# Substitutions in a minibinder against NrdH-redoxin

A lone leucine sits among five arginines at the C-terminal end of this target, an NrdH-redoxin from Actinomycetota.

Target sequence: MTNPSDQQIEFYWRPGCPFCMTLERSLNKLNVPYAKRNIWENPADAAFVRSVANGNEVVPTVRIGGTSLVNPSAQQVVTTTNAELPGLLESPTQKSAGFRRRLRR

Starting 69-residue minibinder: DKNYYYDFEWAKYPSGKISIYIYAYDENGNFFAEYDFIFDKDGNILYSTYGPEYELFAEVAKEIYEEVQ

In silico complex, binder last:
């Protein structure tokens, strides 16, 4: 039986964690899909983090299928996801940027 | 009438999704909001963040979407 959480990226975090904020911002910019798990709201999520971080509640921790990464970079998350959950992430075919003025009527 | 300014980035994906990220500034140049918009291949917003002047910047995002699709 396939566990649905094994088919997605799970992002374990807590409020006020600066490294969590930085990683989340980077993942959002890279269009990386993830489910957030607030370890202060769910004891099972805190217990999971302890099980993969040598008994400590180290955040951010990212679970990708069956693999866990403790305090990873966004690039580590992308690389691991492409290996563990091939096809989950898309790479852009085209991108650009700009700066504009908007007049509100 | 009011002037707002913004930096933006957009990306197109093979699935037809288009992401649009916006940094918003007031008429004095002060940063006050940022937005992330993800559009599906049909132009519907799949995901967005919210903030001050959301309605205006959702319009901006839709305009960018129409330009780049």
């Amino acid at each position: 039986m396939t566990n649905p959480s094994d088919q997605q990226i799970e992002f374990y975090w807590r409020p006020g964690c600066p490294f969590c904020m930085t990683l989340e911002r980077s993942l959002n910019k890279l269009n990386v899909p993830y489910a957030k798990r607030n370890i202060w709201e769910n004891p099972a999520d805190a217990a999971f983090v302890r099980s993969v971080a040598n008994g400590n509640e180290v955040v951010p921790t990212v679970r990708i299928g069956g693999t866990s990464l403790v305090n990873p970079s966004a690039q580590q998350v992308v690389t691991t996801t492409n290996a563990e959950l091939p096809g989950l992430l898309e790479s852009p075919t085209q991108k650009s940027a700009g700066f504009r003025r908007r007049l509100r009527r | 009438d009011k002037n707002y300014y913004y930096d933006f980035e957009w990306a197109k994906y093979p699935s037809g999704k288009i992401s649009i990220y916006i940094y918003a500034y007031d008429e004095n140049g002060n940063f006050f909001a940022e937005y992330d918009f993800i559009f599906d291949k049909d132009g519907n917003i799949l995901y967005s963040t919210y903030g001050p002047e959301y309605e205006l910047f959702a319009e901006v995002a839709k305009e960018i979407y129409e330009e780049v699709q």

Every structure and outcome here was predicted by computation, and none was measured.

The binder's first strand initially paired with the target's tail through backbone hydrogen bonds, between target Thr93 and Arg104. Each mutant was made from the parent sequence, meaning the best design so far, and compared with it. Substitutions always refer to the binder.

## A11E, I38F and F57W

Binder Ala11 (first strand) grazed target Pro92, Gln94 and Lys95, Ile38 (third strand) grazed target Asn31, and helical Phe57 had no steady partner. The mutant ranked lower. Its new side chains met target Pro92 and Lys95, Lys29, and Leu103, respectively. Backbone pairing also shifted, but the contacts did not clearly explain the decline.

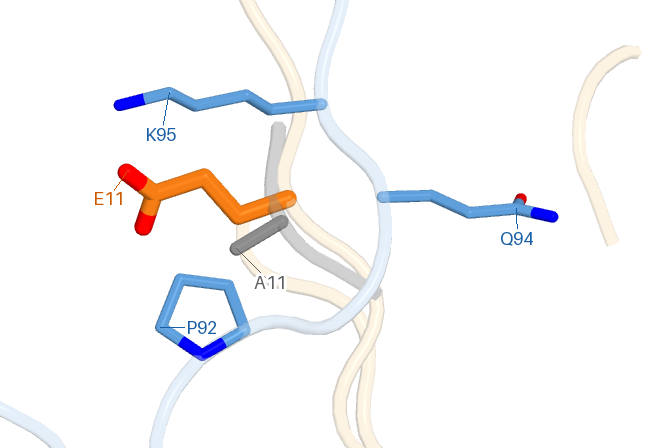
A11E beside target Pro92, Gln94 and Lys95, with the old side chain gray, the new one orange and target residues blue. The close-ups each come from a single predicted structure, whose polar contacts are dashed; a bond that most other predictions lack is treated as absent in the text.

## Y6H, P14Y and Y23F

The binder's first-strand Tyr6 lay against target Arg100 and Arg102, its loop Pro14 against Glu90 and Thr93, and its second-strand Tyr23 brushed Lys29. This combination ranked far lower. No reliable binding arrangement emerged, leaving the cause unresolved.

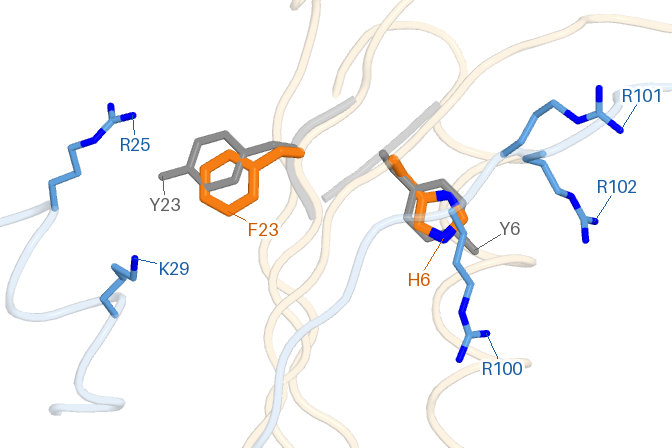
Y6H and Y23F overlaid on the parent's pose, near target Lys29, Arg100 and Arg102.

## K2E and P14Q

Binder Lys2 paired backbones with target Arg104, while Pro14 touched target Glu90 and Thr93. The ranking was essentially unchanged, and the parent sequence stayed. Glu2 kept the backbone bond, which needs no particular side chain, and Gln14 made only faint contact.

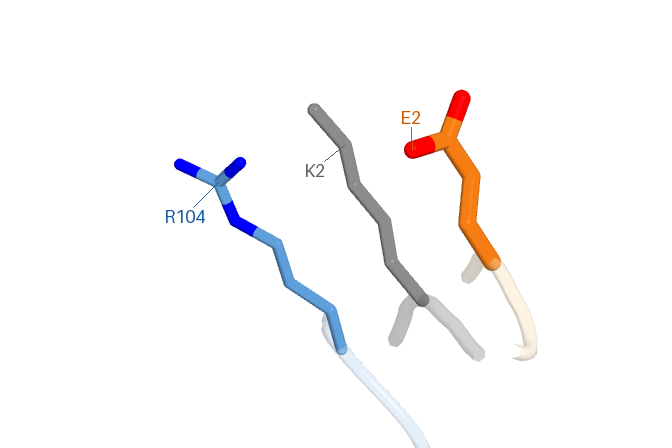
K2E beside target Arg104.

## Y6H, E9A and Y13L

Along the binder's first strand, Tyr6 touched target Arg100 and Arg102, Glu9 formed a salt bridge with target Lys29, and Tyr13 nestled against target Asn31, Glu90, Ser91 and Pro92. Replacing them ranked far lower. The binder could not be placed confidently, perhaps because aromatic packing and a charge pair disappeared together.

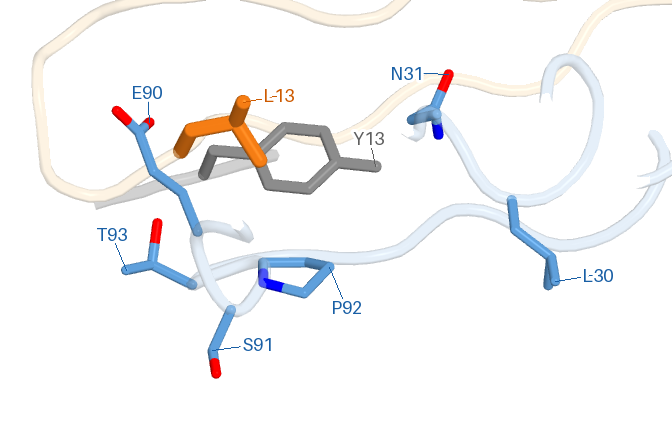
Y13L near target Asn31, Glu90, Ser91 and Pro92.

## Y13M and Y23F

Binder Tyr13 spanned the target loops carrying Asn31 and Pro92, whereas Tyr23 only skimmed target Lys29. The pair ranked lower, with no dependable pose. Flexible methionine may have been a poor replacement for a flat ring, though its effect was not isolated.

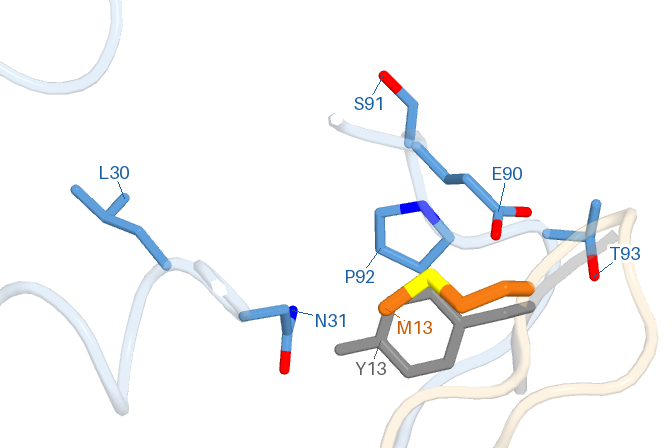
Y13M near target Asn31 and Glu90 through Thr93.

## N3L, Y13S and D36Q

Binder Asn3 rested on target Arg101, Tyr13 on the same target loops, and third-strand Asp36 lightly on target Asn28. A far lower ranking followed. The complex was uncertain, plausibly because serine was too small to cover the tyrosine's site.

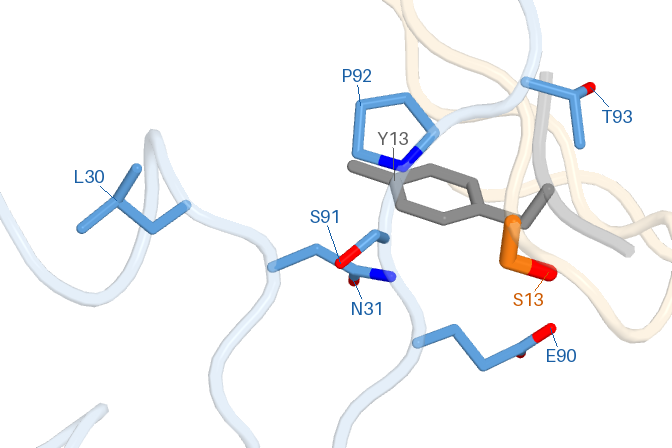
Y13S overlaid on the parent's pose, near target Asn31, Glu90 and Pro92.

## Y13I, K17E and E59Y

Besides loop-contacting Tyr13, this mutant replaced the binder's second-strand Lys17 and helical Glu59, salt-bridged to target Glu90 and Arg102, respectively. It ranked far lower and gave no trustworthy pose. Loss of the ring, loss of the bridges or repulsion from target Glu90 could each have contributed.

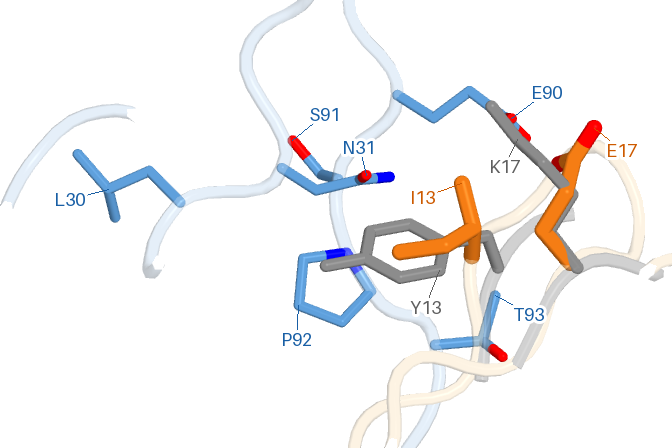
Y13I and K17E overlaid on the parent's pose, near target Asn31, Glu90 and Pro92.

## Y5F and Y47Q

Binder Tyr5 lay against target Phe99 and Arg101, while fourth-strand Tyr47 had no lasting contact. The mutant ranked far higher and became the parent sequence.

The pose shifted, bringing Phe5 onto target Arg102 and pairing binder Lys2 and Tyr4 with target Arg105 and Leu103. Gln47 hydrogen-bonded to target Asn28 and the backbones of Val32 and Tyr34. An amide both donates and accepts hydrogen bonds, so it probably anchored this patch, although Y5F may have shared the credit.

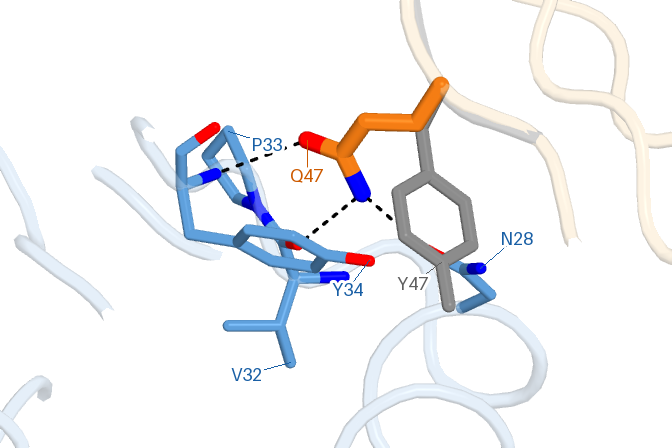
Y47Q near target Asn28, Val32 and Tyr34, with the old binder overlaid on the new pose.

## D7E, Y13F and Q47R

Binder Asp7 now formed a salt bridge with target Arg100, Tyr13 still spanned the loops, and Gln47 held the patch around target Asn28. Changing all three ranked far lower. Phe13 preserved the packing, but Glu7 lost the bridge and Arg47 the hydrogen bonds, suggesting that the polar losses mattered most.

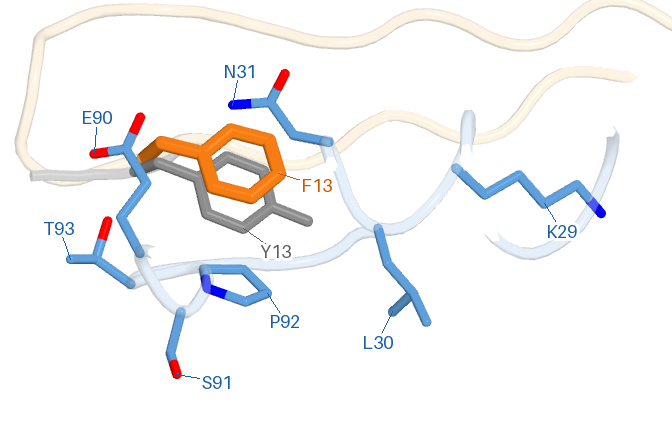
Y13F near target Asn31, Glu90, Ser91 and Pro92.

## N3E and W10A

Binder Asn3 grazed target Leu103 and Arg104, and first-strand Trp10 covered target Gln94, Lys95 and Ser96. This mutant ranked lower. Glu3 scarcely reached target Arg102, while Ala10 kept its backbone pairing but lost the indole's broad packing, a likely cost.

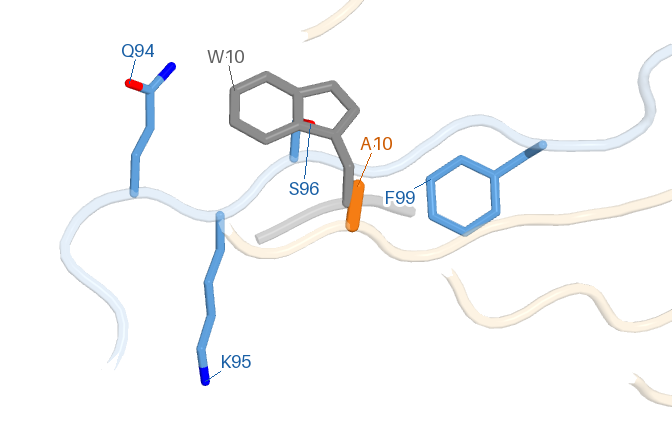
W10A near target Gln94, Lys95, Ser96 and Phe99.

## N3E and I38F

Lightly engaged Asn3 was replaced alongside binder Ile38, which touched target Asn28 and Asn31. The result ranked far lower. Glu3 gained a salt bridge to target Arg102, but hydrogen bonds from binder Gln47 to target Val32 and binder Thr49 to target Asn28 vanished. Bulky Phe38 may have crowded that patch.

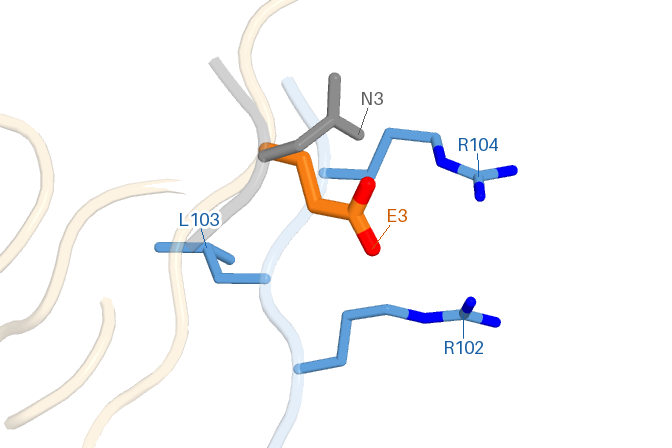
N3E near target Arg102, Leu103 and Arg104.

## N3E, Y21D and L56I

Binder Asn3 skimmed the tail, second-strand Tyr21 hydrogen-bonded to the backbone of target Lys29, and helical Leu56 touched target Leu103 and Arg105. The mutant ranked higher, and all three substitutions were carried forward.

Glu3 again bridged to target Arg102, Asp21 lay against target Lys29, and Ile56 retained target Arg105. Added negative charge plausibly suited this basic surface, though N3E had also appeared in lower-ranking mutants.

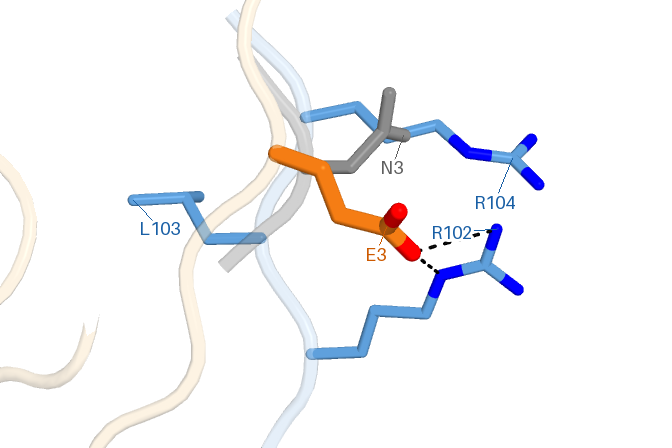
N3E beside target Arg102 through Arg104.

## F8E and Q47I

Binder Phe8 paired with target Gly98 and leaned on Arg101, while Gln47 bonded to target Asn28, Val32 and Tyr34. These substitutions ranked far lower. Glu8 gained a salt bridge to target Arg101, but isoleucine's side chain cannot hydrogen-bond, which probably outweighed that gain.

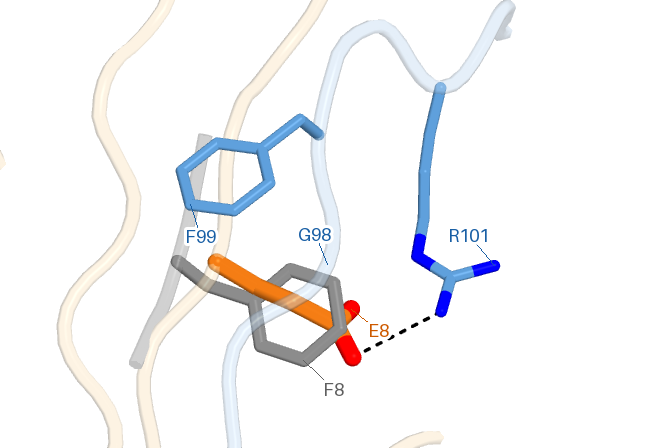
F8E near target Gly98, Phe99 and Arg101.

## K2Y and F8Q

Binder Lys2 paired backbones with target Arg105, and Phe8 contacted target Gly98 and Arg101. Ranking higher, this mutant became the parent sequence.

Both positions kept their backbone bonds. Tyr2 added packing against target Leu103 and Arg105, Gln8 settled on target Gly98, and binder Tyr25 gained a hydrogen bond to target Arg100. Exchanging a positive charge for a ring beside arginines may have helped, but neither substitution was tested alone.

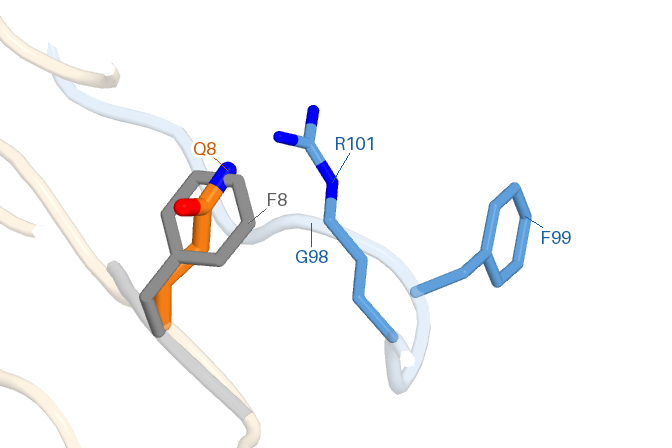
F8Q near target Gly98, Phe99 and Arg101.

## Y13E, Y23W and Q47H

Binder Tyr13 lay between target Asn31 and the Glu90 loop, Tyr23 brushed target Lys29, and Gln47 held the target's Asn28 patch. The trio ranked far lower. No convincing pose remained, possibly because separate anchors were disturbed at once.

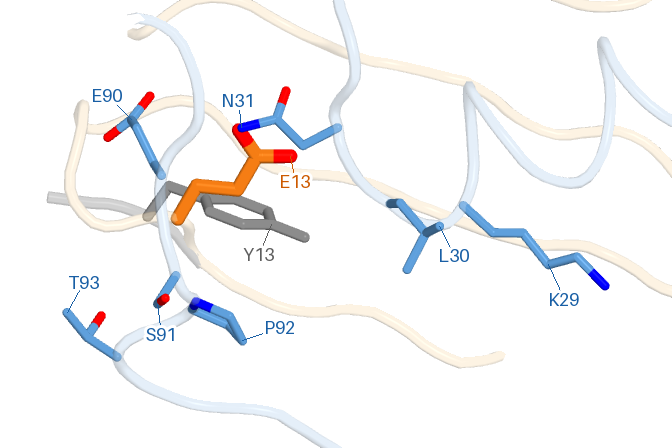
Y13E overlaid on the parent's pose, near target Asn31, Glu90 and Pro92.

## Y25I and D36E

The binder's second-strand Tyr25 hydrogen-bonded to target Arg100, and its Asp36 touched target Arg25, Asn28 and Lys29. This pair ranked far lower. Ile25 kept the packing without the bond, Glu36 touched only target Asn28, and binder Tyr2 lost its packing. The hydroxyl and the shorter acid may both have fitted better.

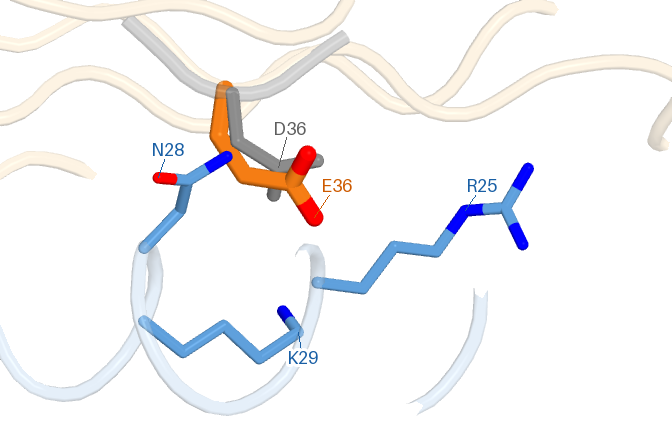
D36E near target Arg25, Asn28 and Lys29.

## What the target favored in a binder

The best design carried K2Y, N3E, Y5F, F8Q, Y21D, Y47Q and L56I. It ranked far higher than the start, with a confidently predicted interface.

Final sequence: DYEYFYDQEWAKYPSGKISIDIYAYDENGNFFAEYDFIFDKDGNILQSTYGPEYEIFAEVAKEIYEEVQ

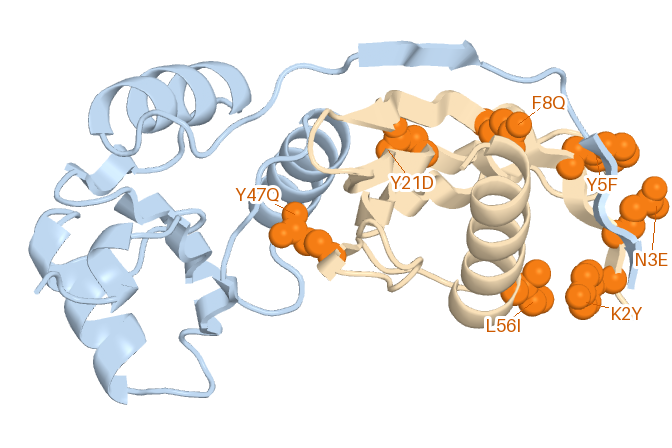
The final complex, with the target pale blue, the binder pale orange and substituted side chains as orange spheres.

The predictions favored a first strand paired along the target's tail, with binder Trp10 covering target Gln94 to Ser96 and Tyr13 spanning target Asn31 and Glu90 to Pro92. They also favored glutamine at binder position 47, bonding to target Asn28 and nearby backbone. Every mutant that replaced one of these ranked lower, though always with other substitutions present.

Around the target's basic residues, the preferred design placed acids at binder positions 3, 7, 21, 34, 36, 63 and 67, and tyrosines at 2 and 25. Position 8 did not need a ring.

Changes to avoid, judging from these combined substitutions, were shrinking binder Trp10, removing the ring at 13, enlarging Ile38, replacing Gln47, and pairing Y25I with D36E. A new salt bridge did not rescue predicted binding when hydrogen bonds from position 47 were lost.